Side-chain replacements in a minibinder against a ribonuclease P protein

A glycine, flanked in sequence by two phenylalanines, lay in the middle of the binding site on the target, the protein component of ribonuclease P from Fusobacteriales. The binder was a 77-residue miniprotein. All structures and changes in binding were computed predictions, not laboratory measurements.

Target sequence: MNTLKKNGEFQNIYNLGNKYFGNYSLIFFNKNKLEYSRFGFIASKKVGKAFCRNRIKRLFREYIRLNINKINDNYDIIIVAKKKFGENIEDLKYKDIEKDLNRVFKNSKII

Starting binder sequence: FEEEIKALSPAMQVALMFLMLVFGNPEMKEELEALGVEEDDLDFIYENQETGEIVEFGADSPEMKALRALMRRIVAQ

A model of the two together, with the target as the first chain:
Amino acid sequence: MNTLKKNGEFQNIYNLGNKYFGNYSLIFFNKNKLEYSRFGFIASKKVGKAFCRNRIKRLFREYIRLNINKINDNYDIIIVAKKKFGENIEDLKYKDIEKDLNRVFKNSKII
Amino acid sequence: FEEEIKALSPAMQVALMFLMLVFGNPEMKEELEALGVEEDDLDFIYENQETGEIVEFGADSPEMKALRALMRRIVAQ
Repeated sequence: MNTLKKNGEFQNIYNLGNKYFGNYSLIFFNKNKLEYSRFGFIASKKVGKAFCRNRIKRLFREYIRLNINKINDNYDIIIVAKKKFGENIEDLKYKDIEKDLNRVFKNSKII
Repeated sequence: FEEEIKALSPAMQVALMFLMLVFGNPEMKEELEALGVEEDDLDFIYENQETGEIVEFGADSPEMKALRALMRRIVAQ
């Protein structure tokens, strides 16, 4: 990874346009040159308490597990919970998160 | 910094990528902080698609502390 002193080359690798915001989450994504995809799942303390954050991360991982066969290239993908996710955690089911992430992943052309 | 980054585990490399993209860019930092995503309070889970390996770094873990310090050194250049 180069420093920011090669701004143009940095933008090609870590392009800020390689992000997409959903209702409950956002992603950062880049095609990688590996033989597999790598995933990051993030929930900050401001999203909720540990139980809430752990449930959110499990929902993200469940989405990837159930939809990995639709991802036909190798990516580095980081999925971040927005505060709204924690605020609505008691009303949200997997299907709600699936709908949100399906839109995010389709509009990002990952699936 | 290239050799130092290559020495990181795959999980730490992905976490560093996120930290650099967000907290190495003032505009993105401001945007994500408004959404409640702050540098010092992130829990991180890594998953390797090939092996199914899962690695978790808590916000106060040695791994996250080291990554924040590395990111700050890179940005300071």

In the starting model, the binder's first strand paired with the target strand containing that glycine, Gly40, through backbone hydrogen bonds from binder Asp43, Ile45 and Glu47. Binder Asp41 and Gln49 extended the pairing at either end. The binder's second and third helices covered target Phe21, Phe28 and Ile78, while its acidic side chains met target Lys45, Arg53, Lys57 and Arg61. Each variant was made from, and compared with, the best design up to that point, called the baseline.

M28T+F44E replaced binder Met28, which lay against target Lys19 and Phe28 from the third helix, and Phe44, which covered target Gly40 and Ile42 from the first strand. Predicted affinity decreased sharply, and the variant was dropped. The binder shifted, Thr28 kept only the Phe28 contact, and Glu44 merely grazed target Phe39 and Gly40. A charge on this nonpolar patch was probably costly, although the two replacements were not separated.

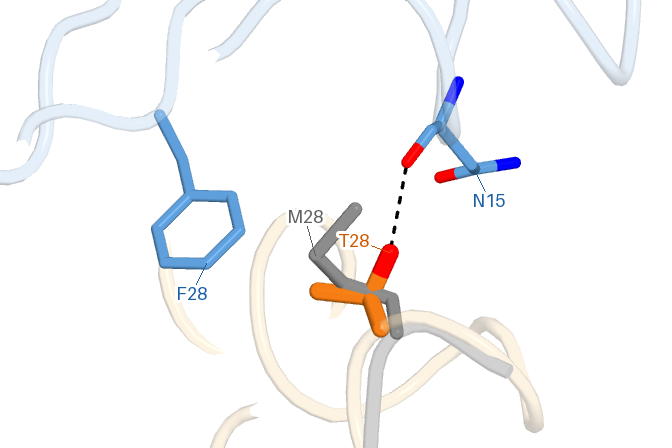
M28T near target Asn15 and Phe28, with the old binder laid onto the new pose, the old side chain in gray, the new one in orange and target residues in blue. Each close-up shows one of several predicted models, with close polar atoms joined by dashes; the text counts only contacts that most of the models share.

Y46W enlarged a first-strand residue that rested on target Arg38. The variant ranked far worse and was discarded. Trp46 still met Arg38, and binder Met17 gained a contact with target Ile13, so the contacts did not explain the loss.

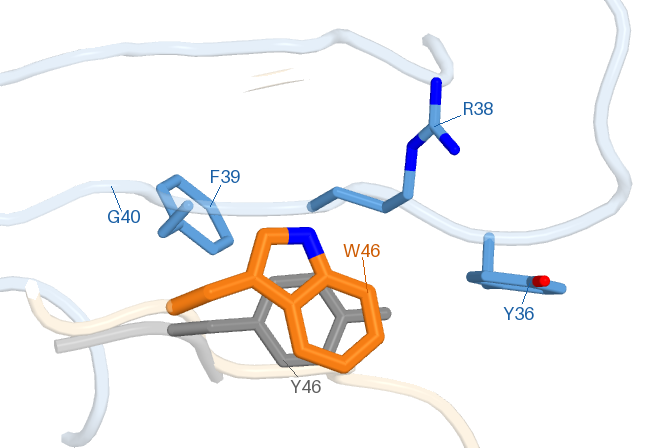
Y46W beside target Tyr36, Arg38, Phe39 and Gly40.

In E31V+D43F+D60Q, three binder acids were replaced. Helical Glu31 had touched target Phe21, strand residue Asp43 had formed salt bridges with target Arg53 and Lys57, and loop residue Asp60 had formed one with target Lys45. The combination was predicted to destabilize the complex greatly and was not kept. Val31 still reached Phe21, and Phe43 lay against target Ala43 and Arg53, but all three salt bridges and the backbone hydrogen bond to Ala43 were gone. Losing these polar links to a basic surface was the likely cause.

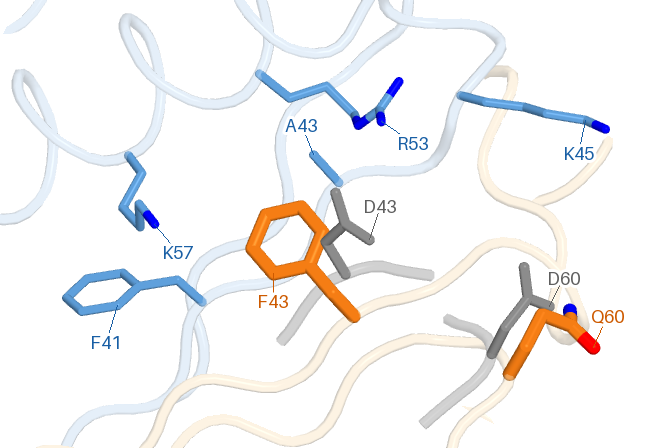
D43F+D60Q with target Ala43, Lys45, Arg53 and Lys57.

E38D+L42V shortened binder Glu38, in a loop against target Lys46, and Leu42, in the first strand against target Ile42 and Ser44. This variant outperformed the starting design in silico and became the baseline. Asp38 formed a salt bridge with Lys46, and Val42 kept the Ser44 contact. The binder also moved, bringing its Phe18 onto target Arg38, Phe39 and Gly40 while its Val14 and Met17 lost contacts. Either the salt bridge or the new seating could have supplied the gain.

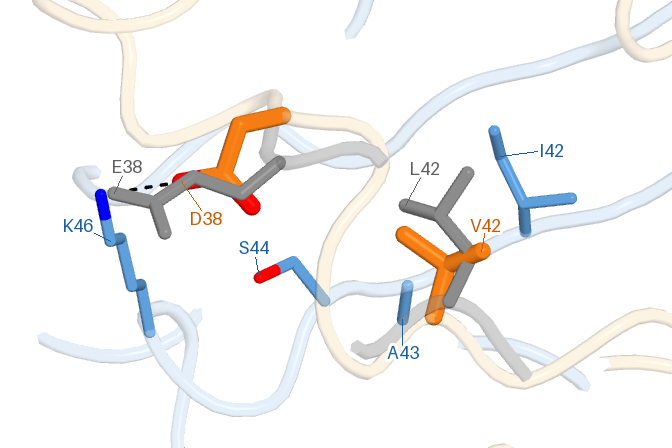
E38D+L42V with target Ile42, Ala43, Ser44 and Lys46.

F18M altered the second helix, where binder Phe18 now touched target Arg38 through Gly40 and Asp76 through Ile78. Predicted affinity increased, and the replacement was carried forward. Met18 kept those contacts except for Asp76 and Ile77. A flexible nonpolar chain may have fitted this surface more easily than a rigid ring, at least in this version of the binder.

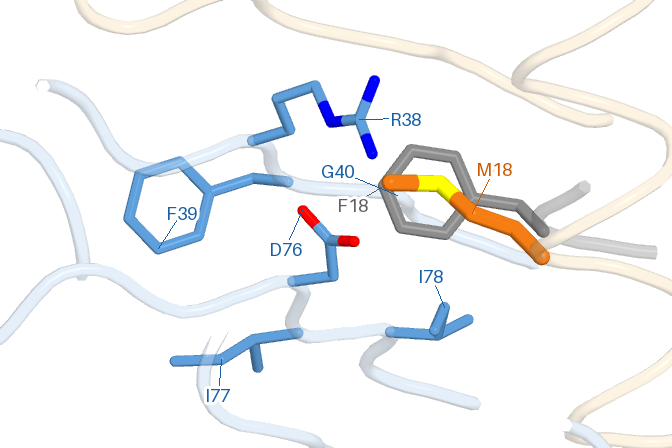
F18M among target Arg38, Phe39, Gly40, Asp76, Ile77 and Ile78.

One helical turn along, V22K replaced a valine seated on target Phe28, Ile78 and Val80. The variant underperformed the baseline in silico by a wide margin and was dropped. Lys22 found no lasting partner, and the binder shifted, pulling Met18 off target Arg38, Phe39 and Gly40. This hydrophobic cluster probably could not accommodate a long, charged side chain.

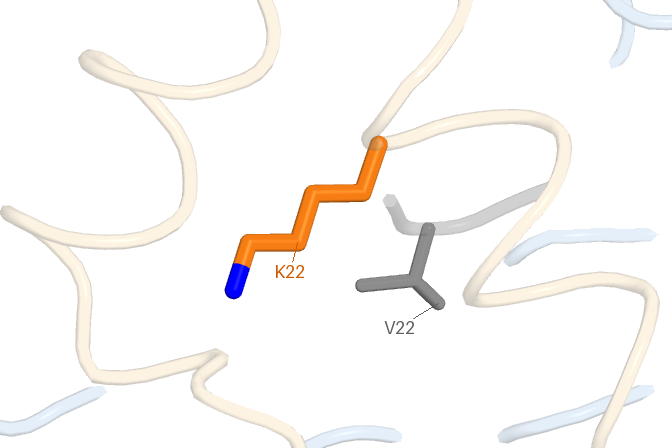
V22K, with the old binder laid onto the new pose and no target residue close enough to draw.

L32D+Y46V+N48V changed binder Leu32, which lightly brushed target Leu26 and Phe28 from the third helix, and strand residues Tyr46 and Asn48, which met target Arg38 and Tyr36 respectively. It ranked far worse, leaving the baseline in place. Asp32 made no persistent contact, Val46 only skimmed target Phe39, and Val48 touched Tyr36 and Arg38. An acid near nonpolar residues may have been unfavorable, particularly as aspartate suits helices poorly, but no single replacement could be blamed.

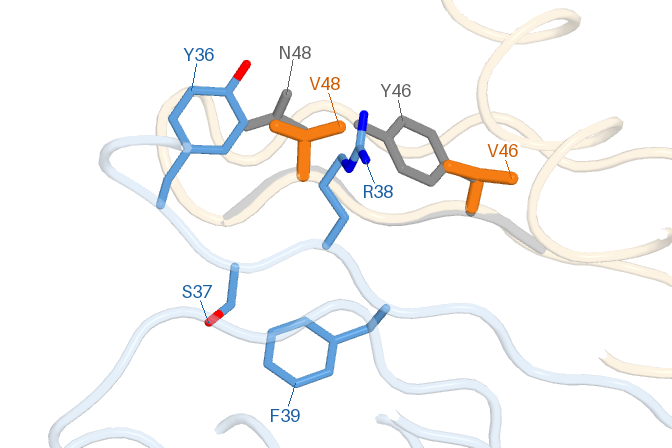
Y46V+N48V alongside target Tyr36, Ser37, Arg38 and Phe39.

L21Q+F44M+D50E is the reverse of nothing tested earlier; 

L21Q+F44M+E50D involved binder Leu21, on target Ile13 and Ile78 from the second helix, strand residue Phe44, on target Gly40 and Ile42, and loop residue Glu50, on target Tyr36. The set was predicted to stabilize the complex, and all three replacements entered the baseline. Gln21 retained Ile78, Met44 retained Ile42 and Asp50 retained Tyr36. With no new partners, the contacts offered no clear reason for the improvement.

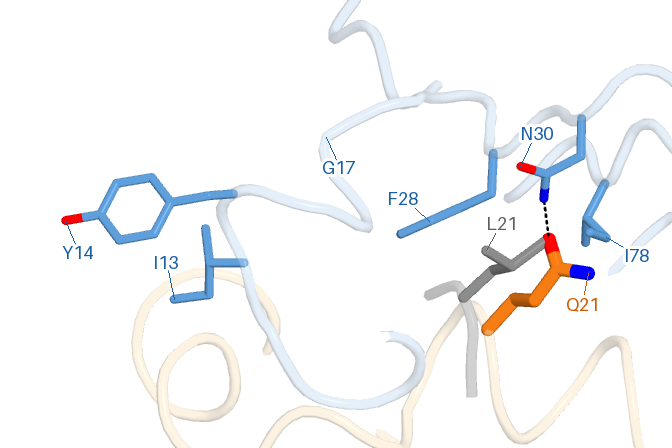
L21Q near target Ile13, Tyr14, Phe28 and Ile78.

M18F+D50E restored two starting residues, where binder Met18 touched target Arg38 through Gly40 and Ile78, and binder Asp50 touched target Tyr36. Predicted affinity was essentially unchanged, so the baseline stood. Phe18 added target Asp76, and Glu50 stayed on Tyr36. Methionine's earlier advantage may have depended on its surroundings or been offset here by the second replacement.

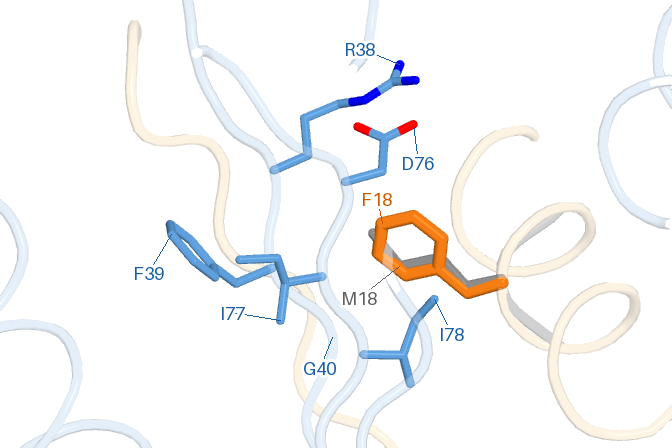
M18F among target Arg38, Phe39, Gly40, Asp76, Ile77 and Ile78.

Q77Y replaced the binder's C-terminal residue, which had no regular contact with the target. The variant ranked about level and was not adopted. Tyr77 reached target Thr3, a peripheral contact that apparently added little.

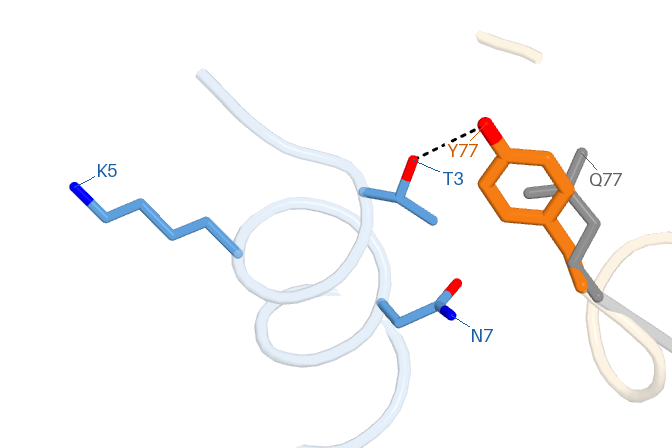
Q77Y near target Thr3, Lys5 and Asn7.

D40Y changed a binder loop residue that only brushed target Ser44. It was predicted neither to stabilize nor to destabilize the complex, and was set aside. Tyr40 had no consistent partner, suggesting that this position contributed little.

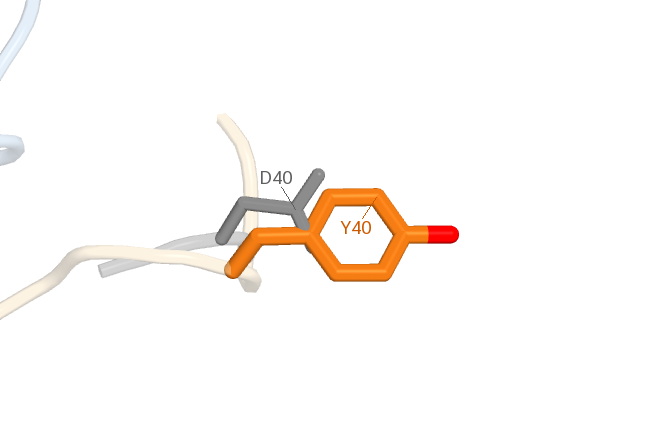
D40Y, with no target residue close enough to draw.

Q21I+Q49E+D50E replaced binder Gln21, on target Ile78, and loop residues Gln49 and Asp50. Gln49 had bonded to the backbone of target Ser37 and touched Phe39 and Ile68, while Asp50 had met target Tyr36. The variant matched the baseline in silico and was not retained. Ile21 added target Phe28, Glu50 stayed on Tyr36, and Glu49 lost Phe39 but made a further hydrogen bond to Ser37. The preserved backbone pairing may have mattered more than these side chains.

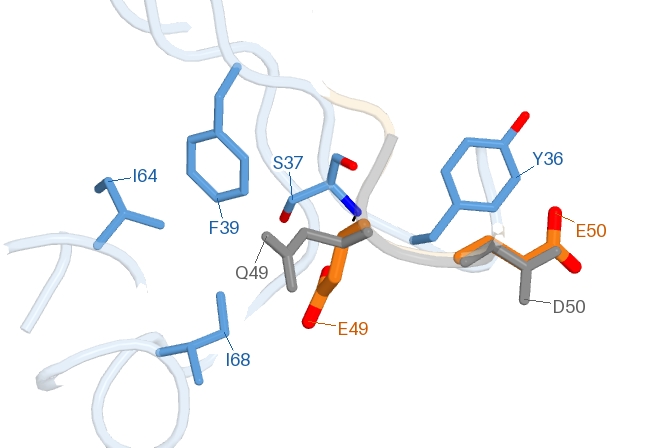
Q49E+D50E with target Tyr36, Ser37, Phe39 and Ile68.

M18R+I74S+V75N changed binder Met18, on target Arg38 through Gly40 and Ile78, and two fourth-helix residues without lasting target contacts. A large decrease in predicted affinity ruled it out. Arg18 formed a salt bridge with target Asp76, but lost Phe39 and Gly40 and sat close to the positive Arg38. Binder Ser74 and Asn75 reached target Phe10 and Tyr14. Repulsion and lost packing at position 18 were plausible causes, though the polar replacements could also have weakened the binder's fold.

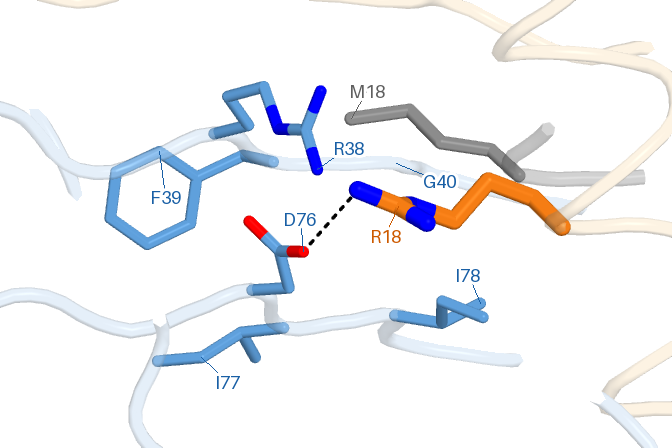
M18R among target Arg38, Phe39, Gly40, Asp76 and Ile78.

L35V shortened a third-helix residue that touched target Phe21 and Lys82 and bonded to the backbone of Lys83. The ranking hardly moved, and leucine was kept. Val35 lost Phe21 but held the other two interactions, so that contact appeared dispensable.

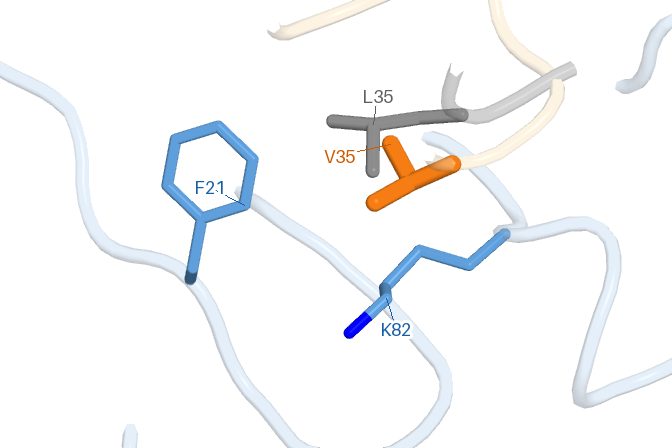
L35V beside target Phe21 and Lys82.

V22F+D38W+I45L replaced binder Val22, on target Phe28, Ile78 and Val80, binder Asp38, paired with target Lys46, and binder Ile45, on target Phe41, Lys57 and Arg61. This variant underperformed in silico and was dropped. Phe22 lost Ile78, Trp38 gave up the salt bridge, and Leu45 lost Lys57 while keeping its backbone bond to Phe41. Any of these losses could have contributed.

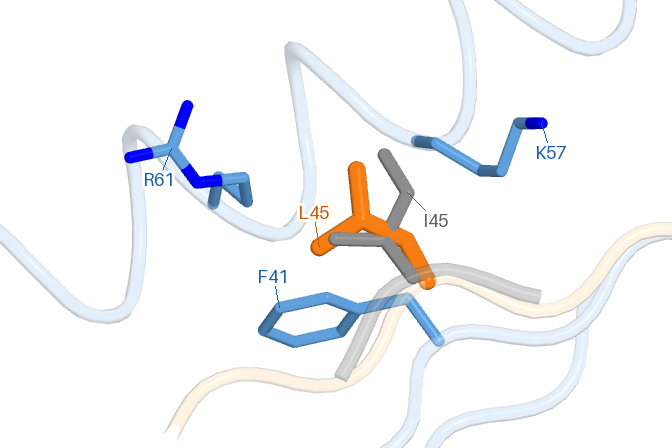
I45L with target Phe41, Lys57 and Arg61.

M17Q+E33S+M44L changed binder Met17, on target Asp76 from the second helix, Glu33, a third-helix residue with no regular partner, and Met44, on target Ile42. Predicted affinity held about steady, and the baseline was retained. Gln17 hydrogen-bonded to Asp76, Ser33 grazed target Lys46, and Leu44 covered target Gly40 and Ile42. Position 44 thus seemed to accept several nonpolar side chains.

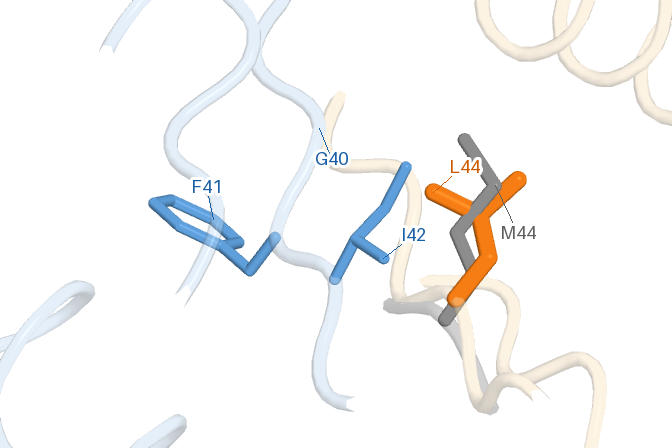
M44L beside target Gly40, Phe41 and Ile42.

Y46E put an acid in place of the binder tyrosine that lay on target Arg38. It ranked about the same as the baseline and was not carried forward. Glu46 formed no salt bridge with Arg38 and only skimmed target Phe39 and Gly40. The tyrosine ring therefore seemed unnecessary here, and the earlier tryptophan penalty may have reflected excess bulk.

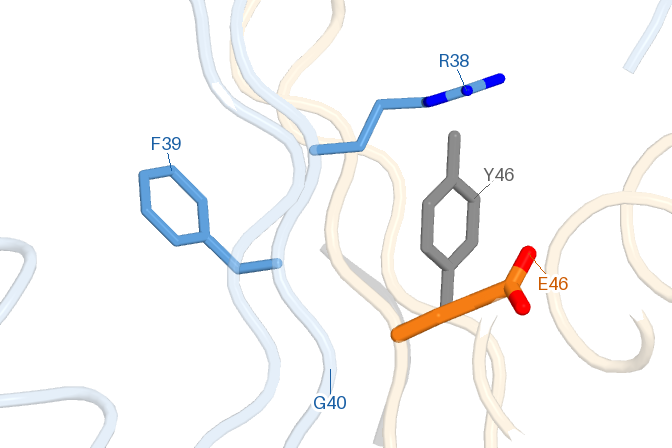
Y46E near target Arg38, Phe39 and Gly40.

The best design overall carried F18M+L21Q+E38D+L42V+F44M+E50D. It ranked far better than the starting binder, and its interface was predicted with confidence.

Final binder sequence: FEEEIKALSPAMQVALMMLMQVFGNPEMKEELEALGVDEDDVDMIYENQDTGEIVEFGADSPEMKALRALMRRIVAQ

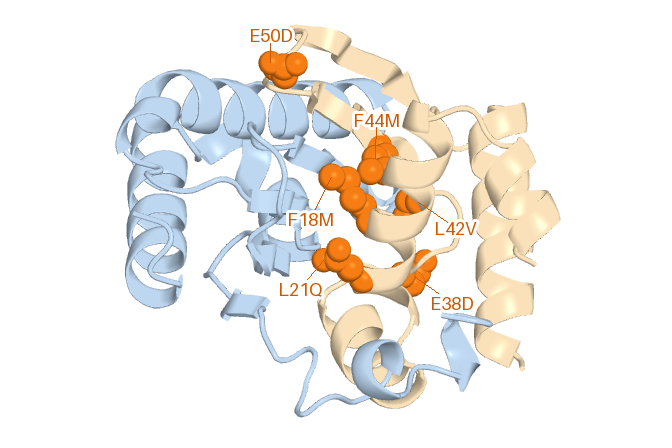
The whole final complex, with the target in pale blue, the binder in pale orange and the side chains that differ from the start as orange spheres.

The predictions favored a binder that paired its backbone with the target from Ser37 to Lys45, using binder positions 41, 43, 45, 47 and 49. Acidic residues complemented the basic surface alongside: binder Asp38 met target Lys46, Asp43 met Arg53 and Lys57, Glu47 met Arg61, and Asp60 met Lys45. Over the target's sheet, the favored binder side chains were nonpolar: valine at 22 against Phe28, Ile78 and Val80, methionine or possibly phenylalanine at 18 over Gly40, and methionine or leucine at 44 against Ile42. Binder positions 17, 21, 35, 40, 50 and 77 tolerated the alternatives tried. The predictions argued most directly against lysine at 22 and tryptophan at 46. On the less certain evidence of combined replacements, they also disfavored charges at 18, 32 and 44 and removal of the salt-bridging acids at 38, 43 and 60.